A binder for this tetratricopeptide repeat protein from Campylobacter concisus faces a mixed chemical problem. The target's helices expose aliphatic and aromatic side chains among carboxylates and lysines, so a partner has to cover nonpolar surface without stranding charges away from water. All structures and outcomes here are computed rather than measured, with each mutation judged by the interface predicted for it.

Target sequence: YKKGLQISKRLFGINNVEVANFYNDIGYAFLLKKDFENSIKNFQKSLATRIKVLGEIHQDTAISYYNLGVAFLEKEDYIKAFEFNSKALEIYLRICVDGSTSVAKCYANIAAICEVADEYKLAIKNYKKAYKISKKLLGNKDPMTNFYFNKISDICKTMQS

Starting minibinder, 63 residues: MSDDDDDDDEDVDDLTEEEQRERLLAGLEKLEANSGSEAAERRRARLRSHRDQQRRLFYPVEV

Predicted starting complex, target first:
């Protein structure tokens, strides 16, 4: 990734889509290693580059907000995770990308945050939105759709006990 | 039809989007304030288990 980043900066300049994509890949690599500080740093560089090149209201800019939301969620910084996931969702809805797996994942992350806060009805509401999108896009048998269905069922059982 | 007030509790569908966010943020602030408690640790552990399952089933990060 480091050599690819240097070459991309030389060929396309420091503020281009390929540089942002390299920062995103580096951020994810650090996330897999549970190095949350470096993961967030690189995702933030990807976001800053995308804002400069593509603008605030763009699908790829929303992806950068979403990935920061995931990194903060894995770090268990739930307030920051909620802020960044909500921003990604806001942008997706403004650009009418309301039927994508990215939107479903935003709702699912917010639902997980609701669940950890003991807001079980809010969690179900958000998982239902993720489920509806995943079902329409990928079908009932997809692991993503099944995961959301099972989450709703498990939370309903918890509320009944 | 009967008007029964006992059926109205915990209906989050009546909350505005801002009220829902305020309720969630208040819950998260309580969780953070009690972060060393056994209950808070059980909640975090449960979420970690679900995130691990999610990661095994599908990719959580977008490219």
């Amino acid at each position: 990734y480091k050599k690819g980043l240097q070459i991309s900066k030389r060929l396309f300049g420091i503020n281009n889509v390929e540089v942002a994509n390299f920062y995103n890949d580096i951020g994810y690599a650090f996330l897999l290693k549970k190095d949350f500080e470096n993961s967030i740093k690189n995702f933030q560089k990807s976001l800053a580059t995308r804002i400069k090149v593509l603008g605030e209201i763009h699908q790829d800019t929303a992806i950068s907000y979403y990935n920061l939301g995931v990194a903060f969620l894995e770090k268990e910084d739930y307030i920051k995770a909620f802020e960044f996931n909500s921003k990604a969702l806001e942008i997706y809805l403004r650009i009418c990308v309301d039927g994508s797996t990215s939107v479903a994942k935003c709702y699912a992350n917010i639902a997980a945050i609701c669940e950890v806060a003991d807001e079980y009805k809010l969690a179900i509401k958000n998982y239902k939105k993720a489920y509806k999108i995943s079902k329409k896009l990928l079908g009932n048998k997809d692991p993503m759709t099944n995961f959301y269905f099972n989450k709703i069922s498990d939370i309903c059982k918890t509320m009944q006990s | 039809m009967s008007d029964d007030d006992d059926d109205d509790d915990e209906d989050v569908d009546d909350l505005t989007e801002e009220e829902q966010r305020e309720r969630l943020l208040a819950g998260l602030e309580k969780l953070e304030a009690n972060s060393g408690s056994e209950a808070a640790e059980r909640r975090r552990a449960r979420l970690r288990s679900h995130r691990d399952q999610q990661r095994r089933l599908f990719y959580p990060v977008e490219v």

Binder helix 2 lays L24, L25 and L28 on a patch that includes target Y78, I79, F82 and I113. Helix 3 sets L47 against target A112 and V116 and pairs its arginines with target E74, E76 and D118. The tail extends toward target Y28 and Y66. Each trial mutates the parent sequence, meaning the best binder so far.

Trial 1 combines R48N and V61K. Binder R48 forms a salt bridge with target E76, and V61 rests on target Y28. The variant is predicted to bind more loosely than the parent sequence and is dropped. It cannot be placed reliably on the target, so a lost salt bridge is only a possible explanation.

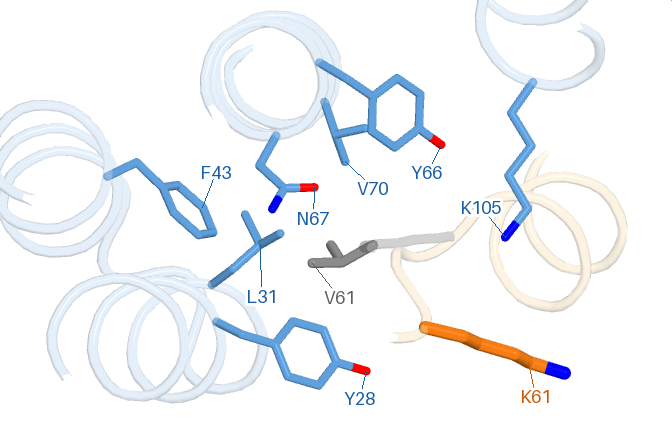
V61K, with the variant laid onto the earlier pose near target Y28, Y66 and K105, showing the old side chain in gray, the new in orange and target residues in blue. Here and below, any dashes link polar atoms that lie close in one sampled model; only those that persist from model to model count as bonds in the text.

Trial 2 makes L24I and H50F. L24 touches target F82, I113 and C114, while H50, in helix 3, hydrogen-bonds to target K151. Predicted affinity improves, and both mutations are kept. I24 trades target I113 for L122, and F50 settles against target A108, A112, Y127 and F147. Small alanines plausibly leave room for a nonpolar ring, although either mutation could supply the gain.

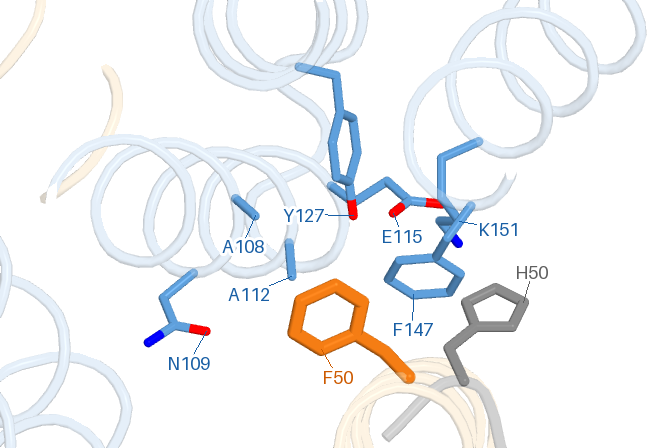
H50F among target A108, A112, Y127, F147 and K151.

Trial 3 pairs R44V with F50Y. R44 contacts target Y78 and bridges to E76, and F50 occupies the site just described. The pair has essentially no effect on modelled binding and is not kept. V44 retains only target Y78, while Y50 leaves the alanines and lies against target F147 and K151. These losses do not explain the even result.

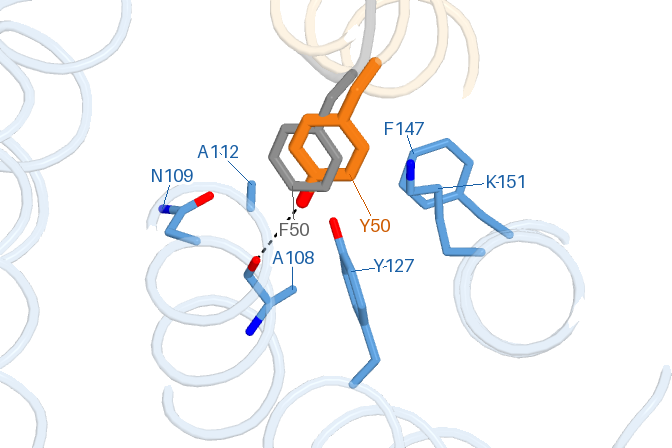
F50Y beside target A108, A112, F147 and K151.

Trial 4 alters the tail with F58P and P60G. F58 lies on target K105, M144 and F147, and P60 grazes target Y28. The computed verdict is neutral, so the parent sequence stands. P58 holds no lasting contact and G60 makes only faint ones, but binder L57 and Y59 pick up target M144 and K105, which may compensate.

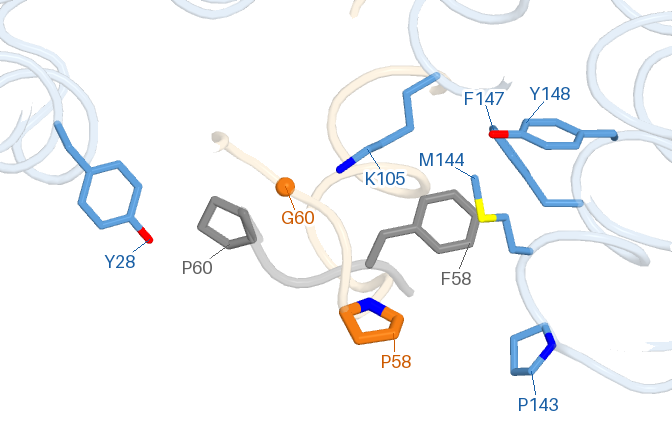
F58P and P60G with target Y28, K105, M144 and F147.

Trial 5 introduces R21L and R43Y. R21 leans on target F82, while R43 touches target V116 and pairs with D118. The change is predicted to hurt binding badly and is discarded. No dependable bound arrangement emerges. Tyrosine cannot replace the charge of R43, which is one possible cause.

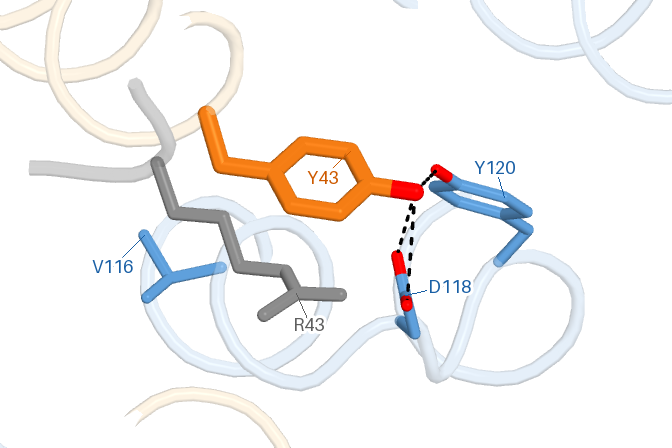
R43Y near target V116, D118 and Y120.

Trial 6 makes P60G, V61Y and V63Q. In the parent sequence, P60 and V63 brush target Y28 and I63 respectively, and V61 now has no stable partner. The variant behaves as an improved binder in the prediction, and all three mutations carry forward. None of the new residues holds a steady contact, so the contacts leave this gain unexplained.

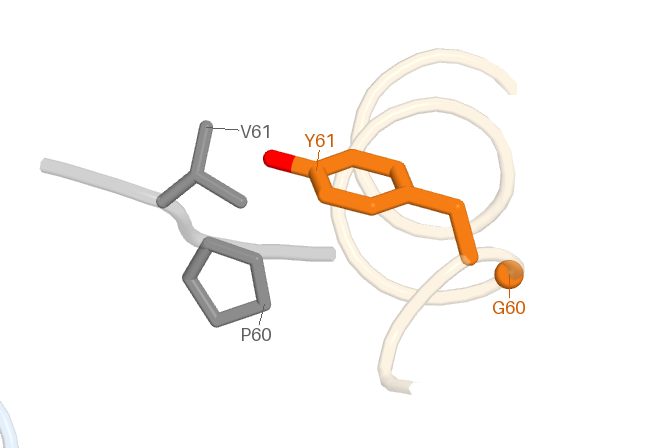
V61Y and P60G, with the old binder laid onto the new pose and no target residue close enough to draw.

Trial 7 combines Q20E and F58L. Q20, in helix 2, rests on target L122, and F58 on target K105 and M144. Binding is expected to be far looser, and the variant is dropped. E20 keeps its contact and adds a salt bridge to target K125, while L58 keeps both partners and adds target Y148. Elsewhere, binder F50 loses target N109 and binder Y59 loses its hydrogen bond to target Y28, suggesting that local gains can disturb the wider fit.

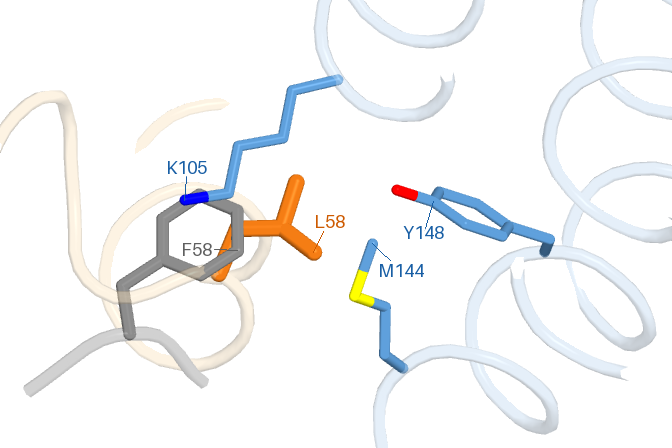
F58L against target K105, M144 and Y148.

Trial 8 changes helix 3 with R43N, L47F and Q54L. R43 pairs with target D118, L47 nestles among target L73, Y78, A112 and V116, and Q54 hydrogen-bonds to target N109. Predicted affinity falls sharply, so the parent sequence stays. F47 keeps the same neighbors and N43 bonds to the backbone of target V116, but the salt bridge and the bond to N109 disappear. Those polar losses may be responsible, as may the bulk of the ring.

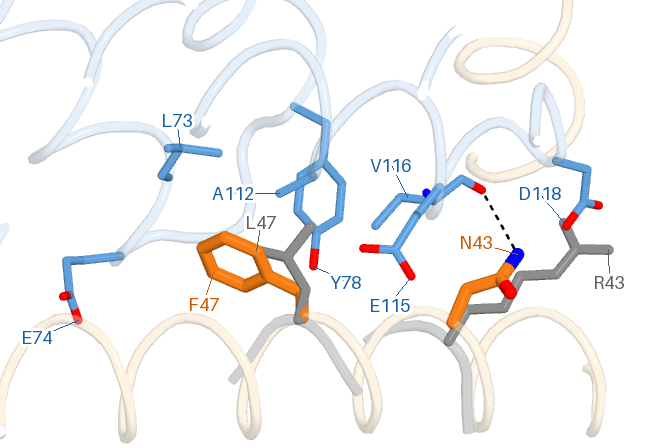
L47F and R43N with target L73, Y78, A112, V116 and D118.

Trial 9 makes E32M and Y59D. E32 sits near the like charge of target D77, and Y59 both touches and hydrogen-bonds to target Y28. The mutations leave predicted binding about the same and are not kept. M32 reaches target I79, and the backbone of D59 bonds to target K105. Either the exchanges offset each other or neither matters much.

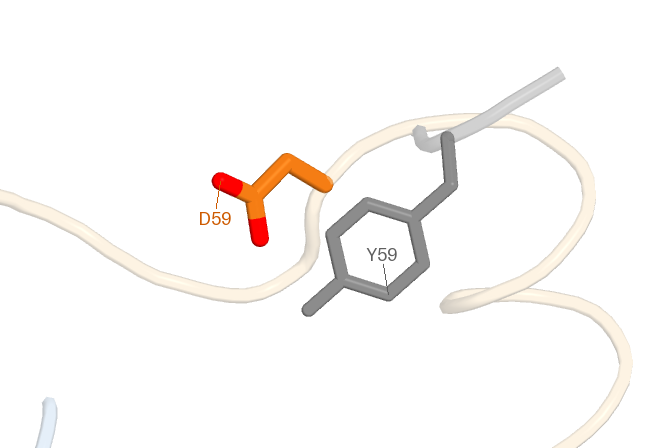
Y59D, with the old binder laid onto the new pose and no target residue within drawing distance.

Trial 10 pairs L28V with E32A. L28 spans target Y78, I79, I113 and A117, and E32 again neighbors target D77. The computed verdict is unfavorable, and the pair is dropped. V28 no longer reaches target I113 or A117, and A32 has no stable partner. The shorter valine probably costs more than removing the repulsion returns.

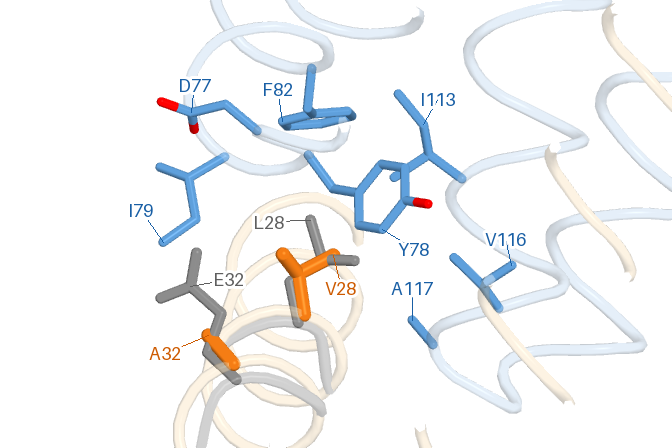
L28V and E32A near target D77, Y78, I79, I113 and A117.

Trial 11 introduces R21Y, I24Y and R51Y. R21 and I24 share target F82, with I24 also touching target C114 and L122, while R51 lies on target L73 and bridges to E74. In the prediction the change seems to hurt greatly, and it is discarded. The binder finds no reliable placement. Crowding by the rings is plausible, but no single position can be blamed.

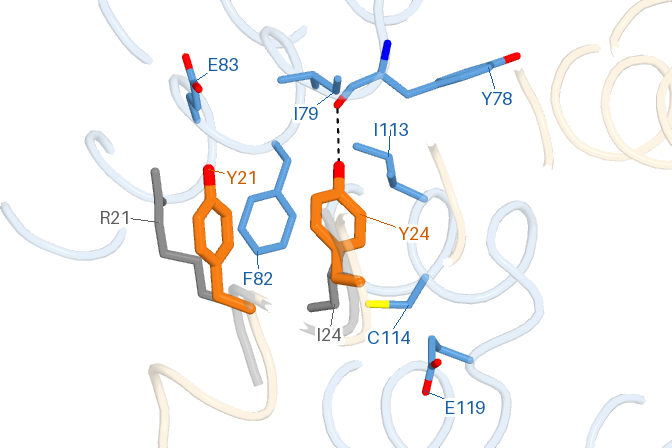
I24Y and R21Y near target F82, I113 and C114.

Trial 12 makes D11W, R43Y and L47T. D11 has no regular partner, R43 bridges to target D118, and L47 fills the space by target L73, Y78, A112 and V116. The variant is modelled as a severely compromised binder and is dropped. W11 stays unengaged, Y43 bonds to the backbone of target E115 and V116 without a salt bridge, and T47 only skims target A112 and V116. Lost charge pairing and poorer filling may both contribute.

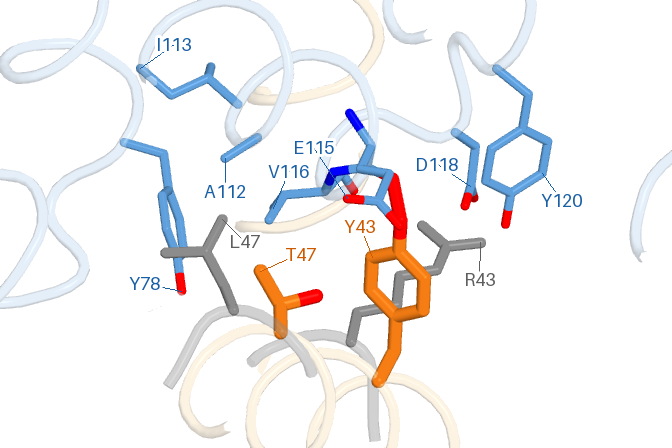
L47T and R43Y with target Y78, A112, E115, V116 and D118.

Trial 13 combines Q20V, L25W and R44L, whose original residues touch target L122, F82 and Y78 respectively. Binding is predicted to be far looser, and the parent sequence stands. V20 adds target F82, W25 moves to target I79, and L44 scarcely reaches target Y78. Binder I24, L28 and L31 also lose contacts, suggesting that helix 2 seats less well, perhaps because tryptophan is so large.

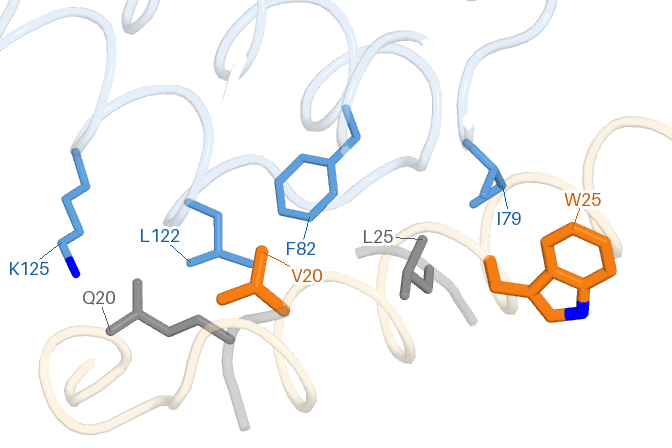
Q20V and L25W beside target I79, F82, L122 and K125.

Trial 14 makes Q20D and R48L. Q20 rests on target L122, and R48 pairs with target E76. Computed affinity is greatly reduced, and neither mutation is kept. D20 gains a salt bridge to target K125, but binder V12 loses target K121 and L122. L48 hardly meets target E76, which binder R44 takes up. The new salt bridges apparently cannot make up for what is displaced.

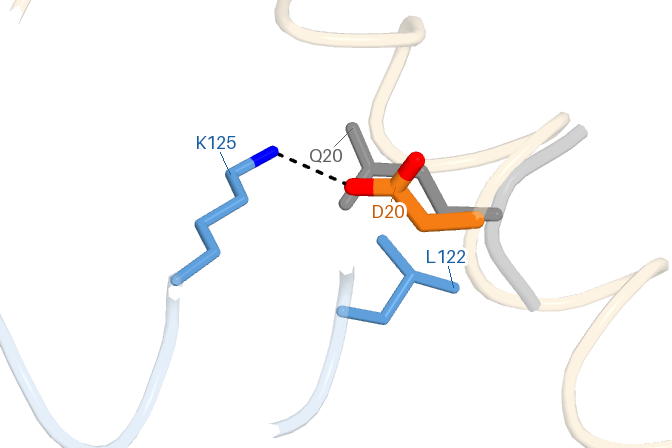
Q20D beside target L122 and K125.

Trial 15 pairs L47M with E62L. L47 sits among target L73, Y78, A112 and V116, while E62 has no stable contact in this parent sequence. The pair improves predicted binding and carries forward. M47 keeps those neighbors and adds target I113, and L62 lies against target Y28, L31, N67 and V70. Flexible methionine may fill its site better, and leucine may give the tail a nonpolar anchor, but their shares cannot be separated.

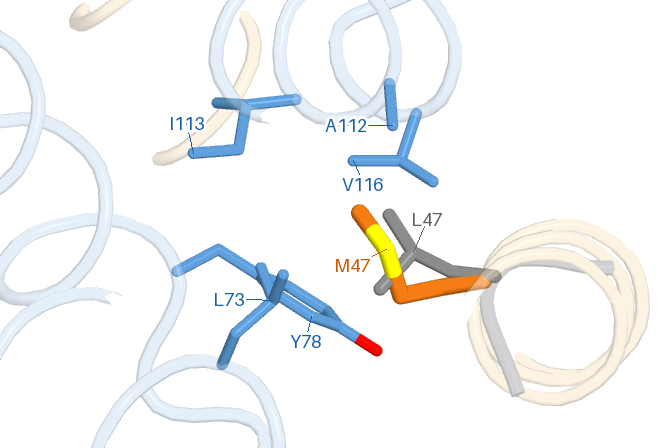
L47M among target L73, Y78, A112, I113 and V116.

Trial 16 introduces D8A and R51L. D8 has no steady partner, whereas R51 lies along target L73 and E74 and bridges to E74 and E76. The computed verdict is favorable, and both mutations are kept. A8 remains unengaged, L51 preserves the packing, and binder R44 now pairs with target E76. Position 51 may need only a hydrocarbon surface when other arginines can serve the acids.

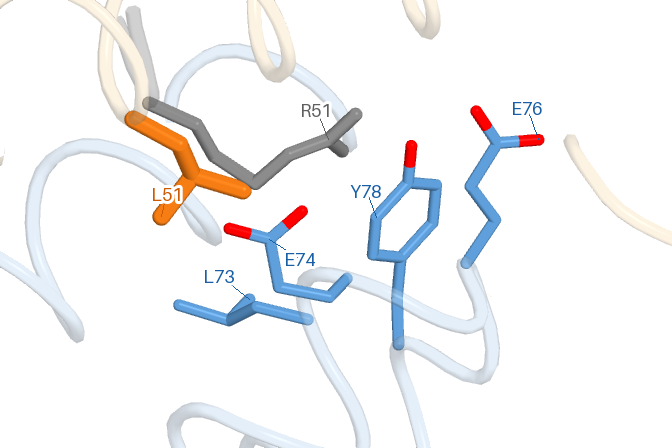
R51L with target L73, E74, E76 and Y78.

Trial 17 makes Y59D and Y61N. Y59 now has no lasting contact, while Y61 touches target L31 and V70 and bonds through its backbone to target Y66. The change seems to do little to predicted binding and is not kept. Neither new residue holds the target steadily. Gains elsewhere, including a hydrogen bond from binder Q54 to target N109, may compensate.

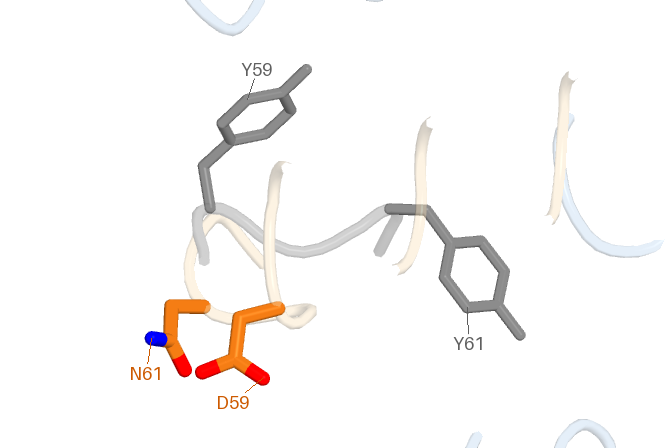
Y61N and Y59D, with the old binder laid onto the new pose and no target residue near enough to show.

Trial 18 combines E10I and Y59L. The backbone of E10 hydrogen-bonds to target K121, and Y59 is unengaged. The variant is modelled as equivalent to the parent sequence, which stays. I10 only grazes target K121 and L59 finds no stable partner, consistent with both positions being peripheral.

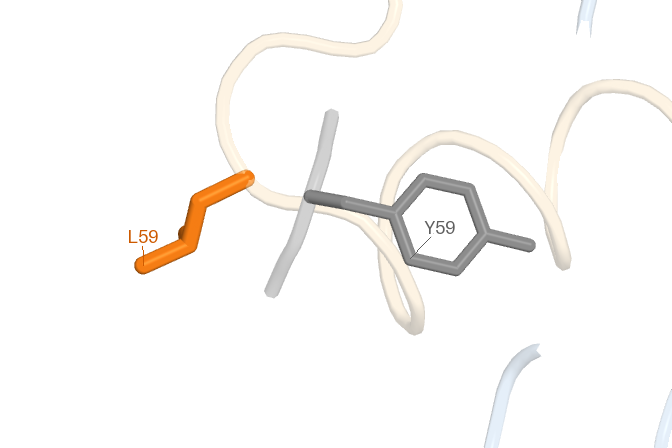
Y59L, with the old binder laid onto the new pose and no target residue close enough to draw.

The best design is that of trial 16, carrying D8A, L24I, L47M, H50F, R51L, P60G, V61Y, E62L and V63Q. It is predicted to bind far better than the starting design, and its interface is modelled with confidence.

Final sequence: MSDDDDDADEDVDDLTEEEQRERILAGLEKLEANSGSEAAERRRARMRSFLDQQRRLFYGYLQ

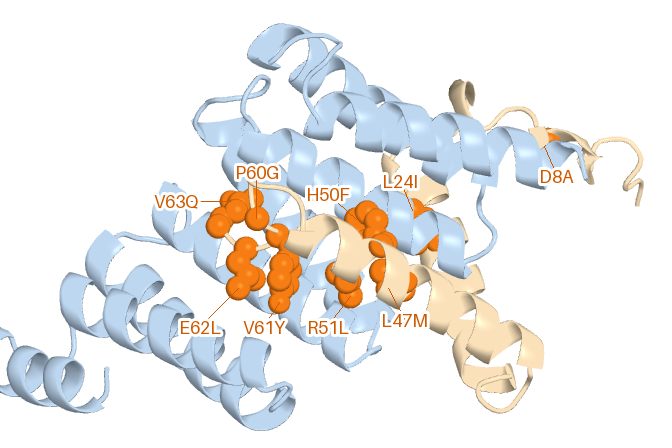
The whole final complex, with the target pale blue, the binder pale orange and side chains that differ from the start as orange spheres.

The predictions favor a nonpolar core with closely matched side chains. On binder helix 2, this means I24, L25 and L28 over the target patch around I79, F82 and I113. On helix 3, it means flexible M47, aromatic F50 over target A108 and A112, and aliphatic L51 against target L73. Around that core they favor arginine at binder positions 43 and 48, facing target D118 and E76, and glutamine at 20, since every variant replacing one of these fares worse. The tail is more tolerant, especially at 59, and its best version places L62 against target Y28 and V70 and lets Q63 hydrogen-bond to target Y92 and S102.

Because the mutations come in groups, each positional preference is an inference. With that limit, the predictions argue against shorter side chains at binder positions 28 and 47, large aromatics at 24, 25 and 47, and acids at 20, even though those acids form a new salt bridge.